Scientist: Our target is a HicA family toxin from a type II toxin-antitoxin system in the Patescibacteria group.

Its sequence is: MGEYADVKRKKILRMLEWLKTQSGFSVDNGGDHQWVIRHIAWKRPFPISFKHEVMNKFILKELVGKIVATGVCTKEQFDEHLK

The starting minibinder, 94 residues long, is: SLAKIYLKKLIKVVKKTNPKDDYPFRAMLASVFYKVNEKQKKKILKKIIKEVKKNPSKYSEPLFYSLFNAAEKIKSKELEKELEEILEEHRKNQ

Computed backbone of the complex, before any changes:
């Protein structure tokens, strides 16, 4: 059982609401059941899906790495927003 | 090899992908990239890009973003450039 193994859609939605308030971030509708997360430091946006109740942990691990790399938060601070 | 097995599964999934729901492919790509080494990542990504290039308009922009992020993660400017050309063609045909 790995980190982020059972992160449900509600927690992702809550985290996205917080992320929208962080410098350089925006979250746009990507079509059916998708969001596209953007940051001014990223060459390309990061897509995520909310069609499924549980977020794939490998997609979430990748997203966390890219968010932390922007400097807006630490991993520990990010994890508080998934509670 | 294990990498060949993963590639075969990824190609099967990308061929079946639906532009309105490409999550199964994106989830499997993320999982496979977590499990394979850097040389294997590049080989896998090259083959996926070759498949997508056959009919770029079949795929969603979010799928292309996932491929770009994978190419950037392995630091392959060659693959990033190839993906830029394919995405531009996709956008012209939308």
């Amino acid at each position: 059982m790995g980190e982020y193994a059972d992160v449900k859609r509600k927690k992702i939605l809550r985290m996205l609401e917080w992320l929208k308030t962080q410098s350089g971030f925006s979250v746009d509708n990507g079509g059916d059941h998708q969001w596209v997360i953007r940051h001014i430091a990223w060459k390309r946006p990061f897509p995520i899906s909310f069609k499924h109740e549980v977020m794939n942990k490998f997609i979430l691990k990748e997203l966390v790495g890219k968010i932390v790399a922007t400097g807006v938060c630490t991993k520990e601070q990010f994890d508080e927003h998934l509670k | 090899s294990l990498a060949k097995i993963y590639l075969k599964k990824l190609i099967k999934v990308v061929k079946k992908t639906n532009p309105k729901d490409d999550y199964p492919f994106r989830a499997m790509l993320a999982s496979v990239f977590y499990k394979v080494n850097e040389k294997q990542k590049k080989k896998i990504l090259k083959k996926i890009i070759k498949e997508v290039k056959k009919n770029p308009s079949k795929y969603s922009e979010p799928l292309f973003y996932s491929l770009f992020n994978a190419a950037e993660k392995i630091k392959s400017k060659e693959l990033e450039k190839e993906l830029e050309e394919i995405l531009e063609e996709h956008r012209k045909n939308q």

What does the site look like?

Colleague: It spans target strands bearing Q34, P47 and S49, a helical stretch with F58, I59, E62 and K66, and loops carrying K43, R44 and K51. Every structure and binding outcome here is computed, not measured.

Scientist: The first mutation is D21G, in a binder loop, where aspartate forms a salt bridge with target K51. Does the design gain or lose affinity?

Colleague: Neither; predicted affinity is conserved. Glycine makes no lasting contact, so the bridge seems dispensable. The starting design remains the template, our best so far.

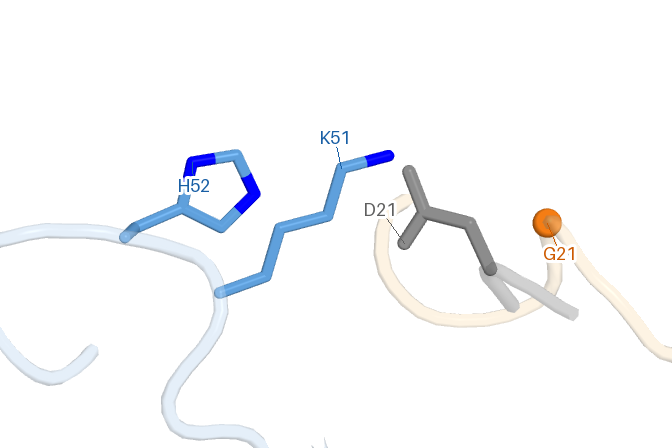
D21G near target K51 and H52, with the old side chain gray, the new orange and target residues blue. Here and below, any dashes link polar atoms that lie close in one sampled model; only those that persist from model to model count as bonds in the text.

Scientist: In binder helix 4, E72 pairs with target K66. Is E72S worth synthesizing for tighter binding?

Colleague: No, it is predicted to bind far worse. No reliable bound arrangement emerges, so new contacts are unknown. Serine is short and uncharged, which suggests the salt bridge matters.

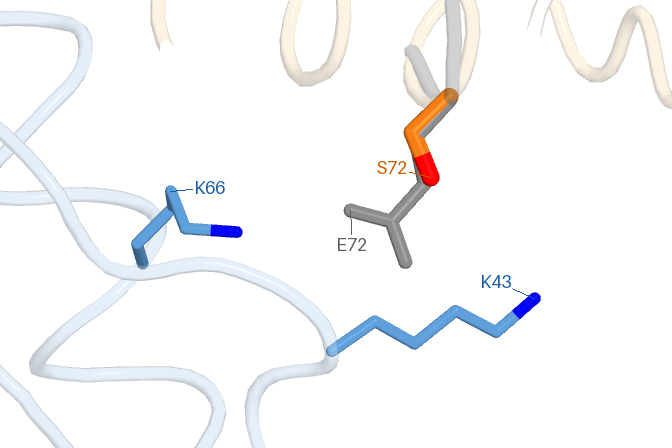
E72S overlaid on the template's pose, with target K43 and K66.

Scientist: In binder helix 2, A30 touches target F58 and I59, and Y34 also meets that phenylalanine. After A30N with Y34K, is binding more or less avid?

Colleague: Far less avid, by prediction, and the binder's placement is uncertain. Polar side chains probably suit this hydrophobic patch poorly, though neither mutation can be blamed alone.

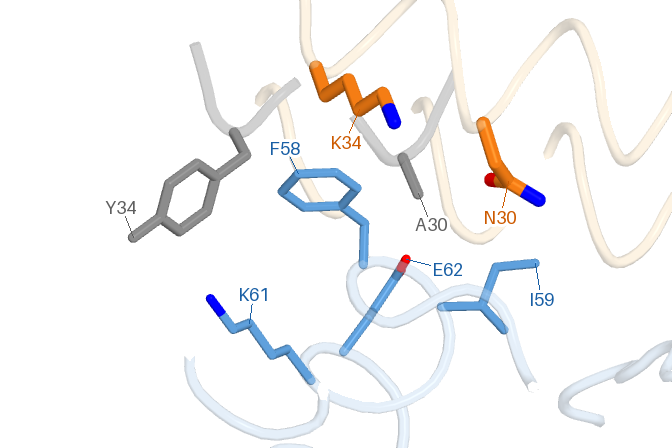
A30N and Y34K with target F58, I59, K61 and E62.

Scientist: Binder R26 hydrogen-bonds to target Q34 and the P47 backbone. Does R26T gain or lose affinity when combined with E72T, which replaces the partner of target K66?

Colleague: It loses predicted affinity. T26 only grazes target S49 and I59, while T72 hydrogen-bonds to target R44. Other contacts rearrange, apparently without compensating for the two longer side chains.

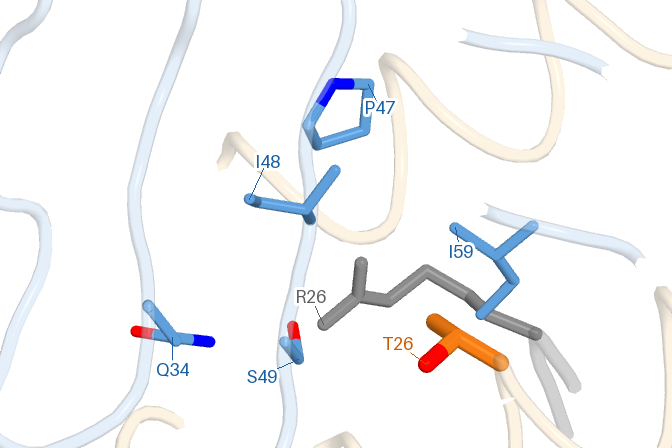
R26T with target Q34, P47, S49 and I59.

Scientist: Binder Y34 rests on target F58, while A70 has no stable partner. Is Y34F with A70K worth making?

Colleague: Yes, likely; predicted binding improves, and this becomes the template. F34 touches target F58 and K61, and K70 forms a salt bridge with target E62. Binder F68 and L87 also pick up target K43 and R44, respectively. Packing, charge pairing or both could explain the gain.

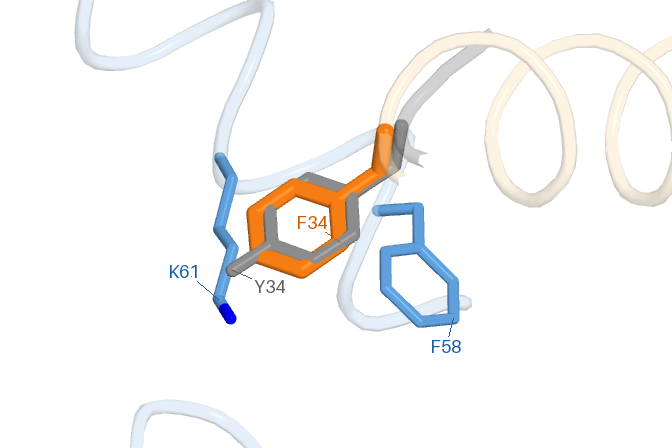
Y34F with target F58 and K61.

Scientist: Y23, in binder helix 2, lies against target S49, H52 and I59 and hydrogen-bonds to the N56 backbone. Does Y23H bind more or less avidly?

Colleague: Apparently neither; modelled binding is unchanged, and the template stays. Histidine only brushes the first three residues, so the contacts don't explain why it is tolerated.

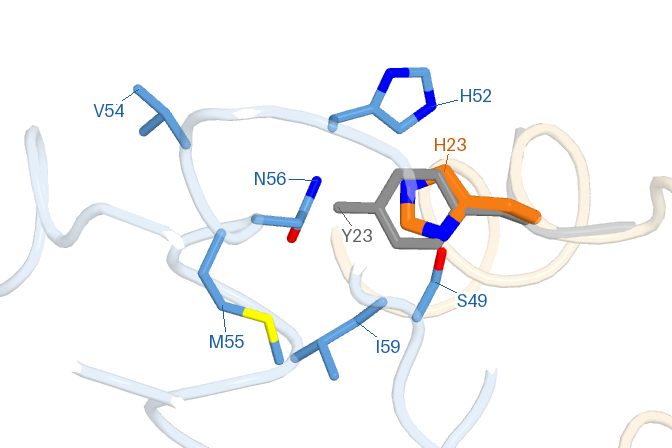
Y23H with target S49, H52, N56 and I59.

Scientist: The binder's loop residue K20 touches target D32. Does K20D gain or lose affinity?

Colleague: Computed affinity holds steady, so we keep lysine. The aspartate just skims target K51, and the original contact probably contributes little.

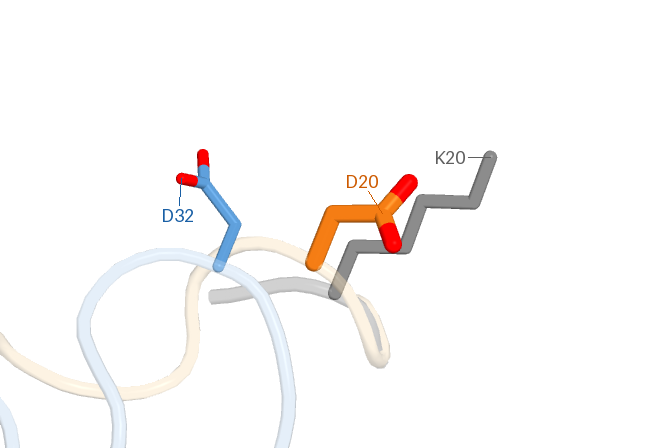
K20D with target D32.

Scientist: Y65, in binder helix 4, covers target R44, P45 and P47. Is Y65I worth synthesizing?

Colleague: No, expect weaker binding. Isoleucine keeps both prolines but misses the arginine, and binder N69 loses its hydrogen bond to target K66. Reaching that arginine may matter here.

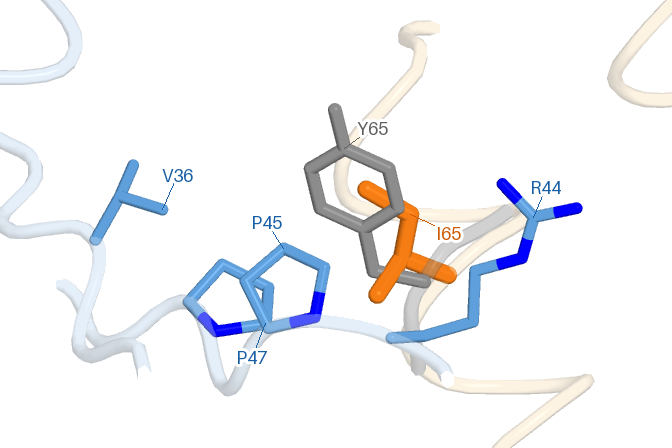
Y65I with target V36, R44, P45 and P47.

Scientist: And if Y65D replaces the same tyrosine, does the binder hold on more or less avidly?

Colleague: More avidly, the predictions say, making this the template. Aspartate keeps all three neighbors and adds a salt bridge to target R44, as does binder E61. The binder's N69 bond is lost here too, so engaging the arginine probably separates aspartate from isoleucine.

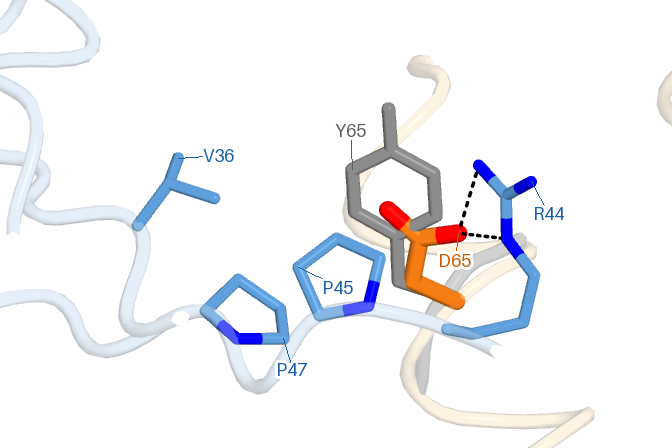
Y65D with target V36, R44, P45 and P47.

Scientist: R26M removes the helix 2 arginine that bonds to target Q34 and the P47 backbone. Is affinity gained or lost?

Colleague: Neither, as modelled, and the template keeps arginine. Methionine makes only glancing contact with target I59, suggesting those hydrogen bonds are not essential.

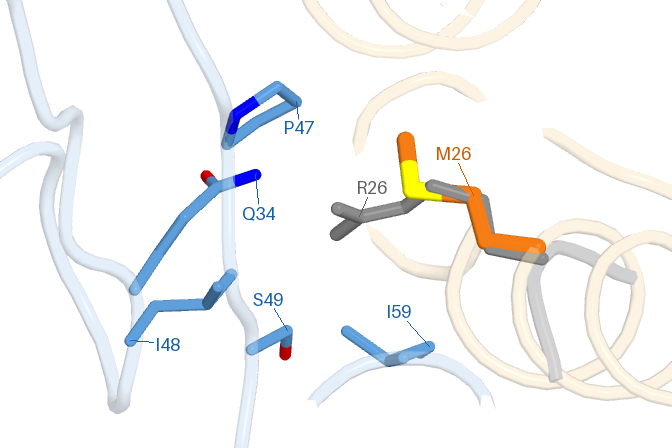
R26M with target Q34, P47 and I59.

Scientist: L87, in binder helix 5, leans on target R44. Would L87N be worth making?

Colleague: No, it is expected to bind worse. Asparagine hardly reaches the arginine, and binder D65 stops packing against it. The arginine seems to benefit from nonpolar support as well as opposite charges.

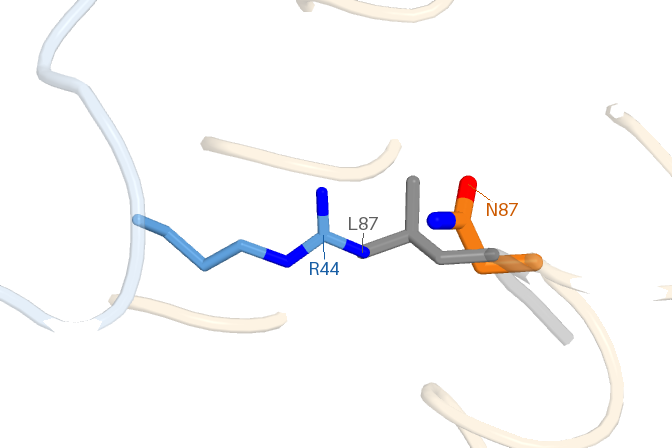
L87N with target R44.

Scientist: S31, in binder helix 2, sits against target F58. After S31V, is binding more or less avid?

Colleague: Less avid, by prediction. Valine still meets the ring, but binder Y23 loses its bond to the target's N56 backbone, and binder L87 leaves target R44. The branched side chain may nudge the binder out of position.

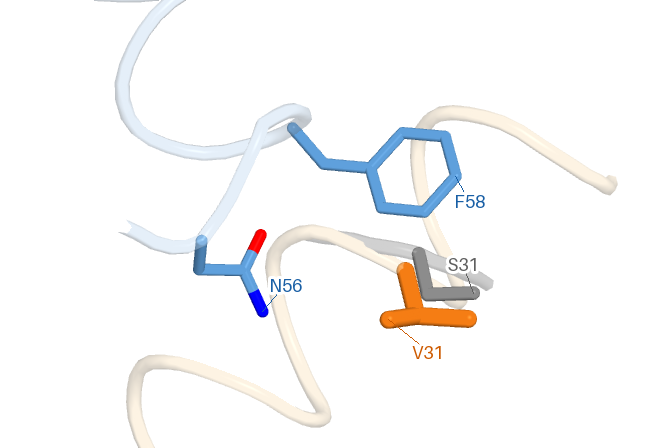
S31V with target N56 and F58.

Scientist: Binder F34 contacts target F58 and K61, and E80 in binder helix 5 pairs with target K43. Does F34I with E80F gain or lose affinity?

Colleague: It loses a great deal of predicted affinity. I34 retains only target F58, while F80 lies on target K43 and R44 with no salt bridge. Binder E61 loses its bridge too. Reduced packing and lost charge pairing may both contribute.

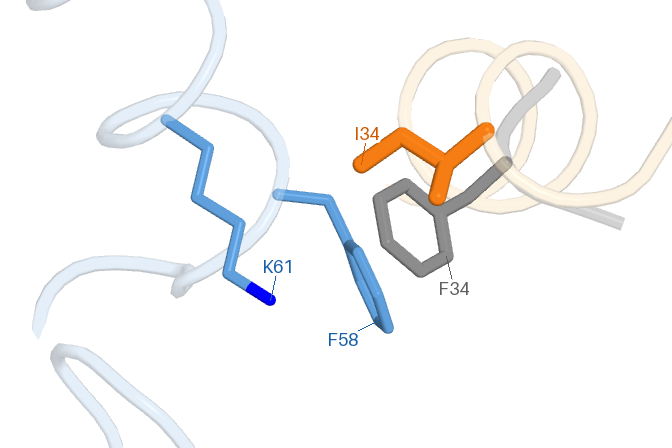
F34I with target F58 and K61.

Scientist: Binder K20 still touches target D32. Is K20D worth synthesizing now that the template carries Y65D?

Colleague: Probably not; computed binding looks unchanged. The aspartate now sits near the like charge of target D32, which a flexible loop may accommodate.

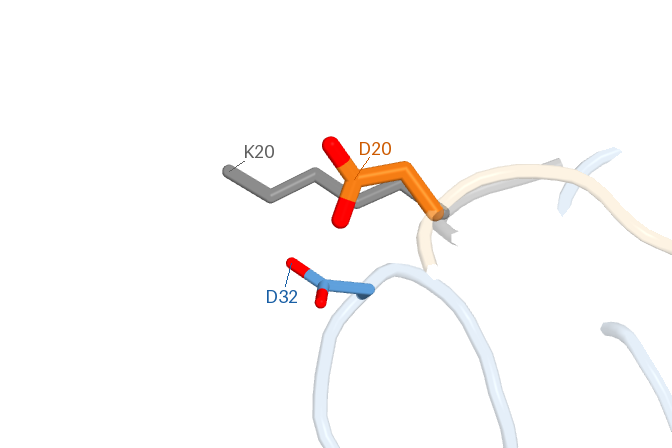
K20D beside target D32.

Scientist: K70, in binder helix 4, bridges to target E62. Does K70E bind more or less avidly?

Colleague: Less avidly, as modelled. Two negative charges now sit close together, and binder Y23 loses its hydrogen bond to target N56. Trading attraction for repulsion is the likely cause.

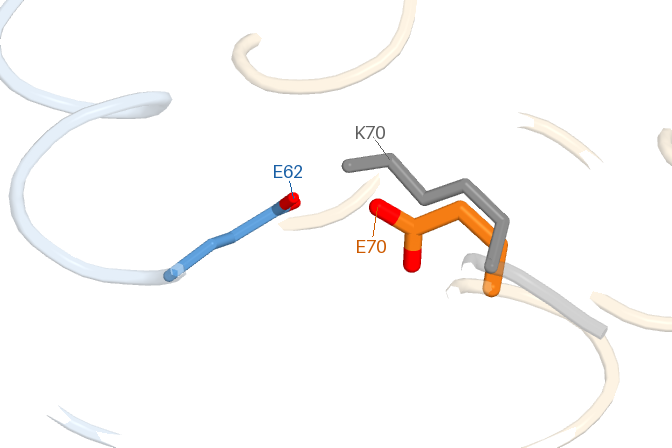
K70E with target E62.

Scientist: Binder F68 rests against target K43 and R44. Does F68L gain or lose affinity together with K70R, at the bridge to target E62?

Colleague: Predicted affinity falls sharply. R70 preserves that bridge, but L68 touches only target R44, which loses its bridges to binder E61 and D65 while gaining one to binder E84. That disruption may explain the drop, though the mutations' effects can't be separated.

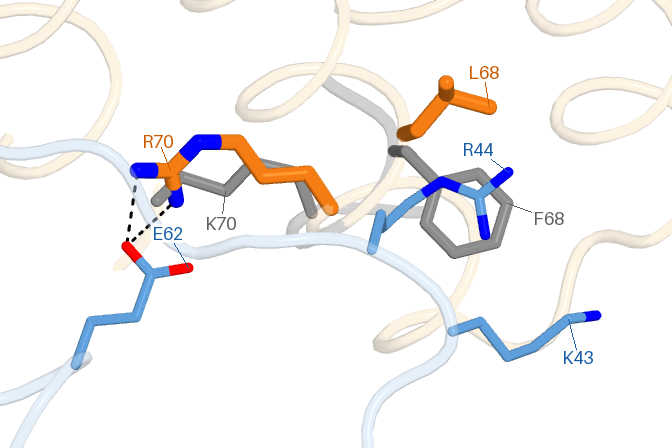
F68L and K70R with target K43, R44 and E62.

Scientist: P62, in binder helix 4, touches target P47. Is P62Y worth making?

Colleague: Yes, tighter binding is predicted, and it becomes the template. Tyrosine spreads over target G30, Q34, V36 and P47 and hydrogen-bonds to the G30 backbone. Its ring probably covers strand surface that proline leaves open.

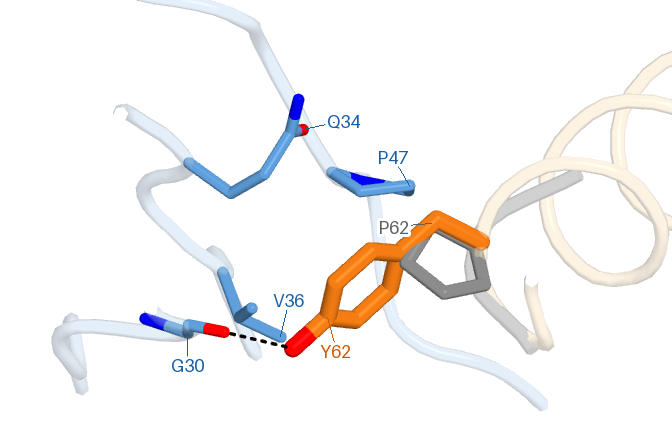
P62Y with target G30, Q34, V36 and P47.

Scientist: Binder D21 pairs with target K51, while binder Y23 contacts target S49, H52, N56 and I59. After D21E with Y23L, is binding more or less avid?

Colleague: Less avid, the predictions suggest. E21 keeps the salt bridge, but L23 touches only target S49 and H52 and lacks the backbone hydrogen bond. Since histidine is tolerated there, a polar ring may be preferred, although D21E could share the blame.

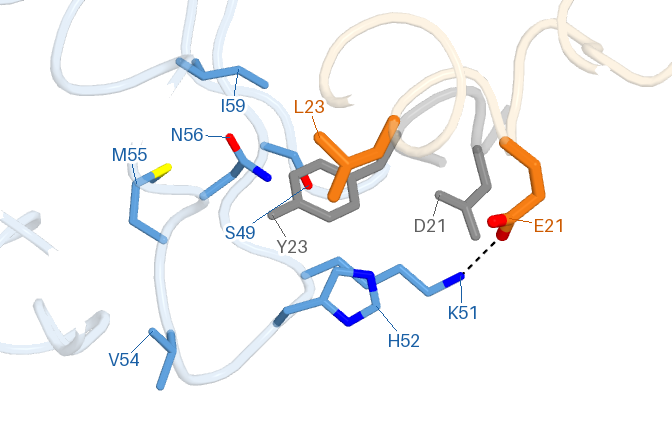
Y23L and D21E with target S49, K51, H52, N56 and I59.

Scientist: Which design is best overall?

Colleague: The template carrying Y34F, P62Y, Y65D and A70K. It is predicted to bind far better than the start, with a confidently modelled interface.

Its sequence is: SLAKIYLKKLIKVVKKTNPKDDYPFRAMLASVFFKVNEKQKKKILKKIIKEVKKNPSKYSEYLFDSLFNKAEKIKSKELEKELEEILEEHRKNQ

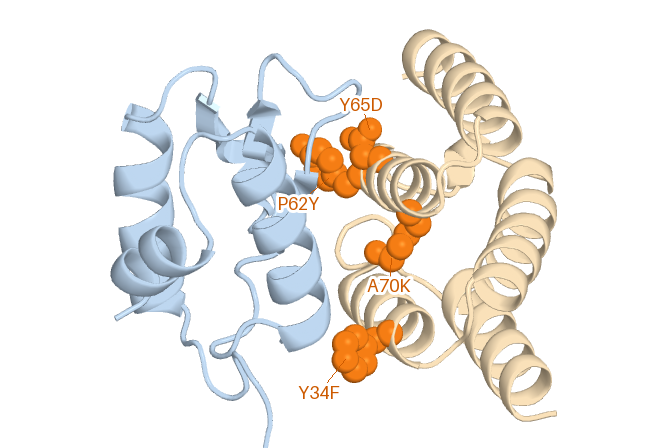
The final complex, with the target pale blue, the binder pale orange and side chains that differ from the start as orange spheres.

Scientist: So what does this target want from a binder?

Colleague: The predictions favor complementary charges backed by packing. Around target K43 and R44, that means binder acids at 61, 65 and 80, with hydrophobic F68 and L87. Along the target's helix, they favor binder K70 opposite target E62 and binder E72 opposite target K66. Target F58 is best met by the binder's small A30 and S31 and aromatic F34. Binder Y62 covers the target's strands, and a polar ring seems to suit binder position 23.

Binder positions 20, 21 and 26 tolerate the single mutations tried. The predictions argue against serine at 72, an acid at 70, valine at 31, isoleucine at 65 and asparagine at 87. Making 30 and 34 polar together also looks costly, though preferences drawn from paired mutations, including those at 68 and 80, are less certain.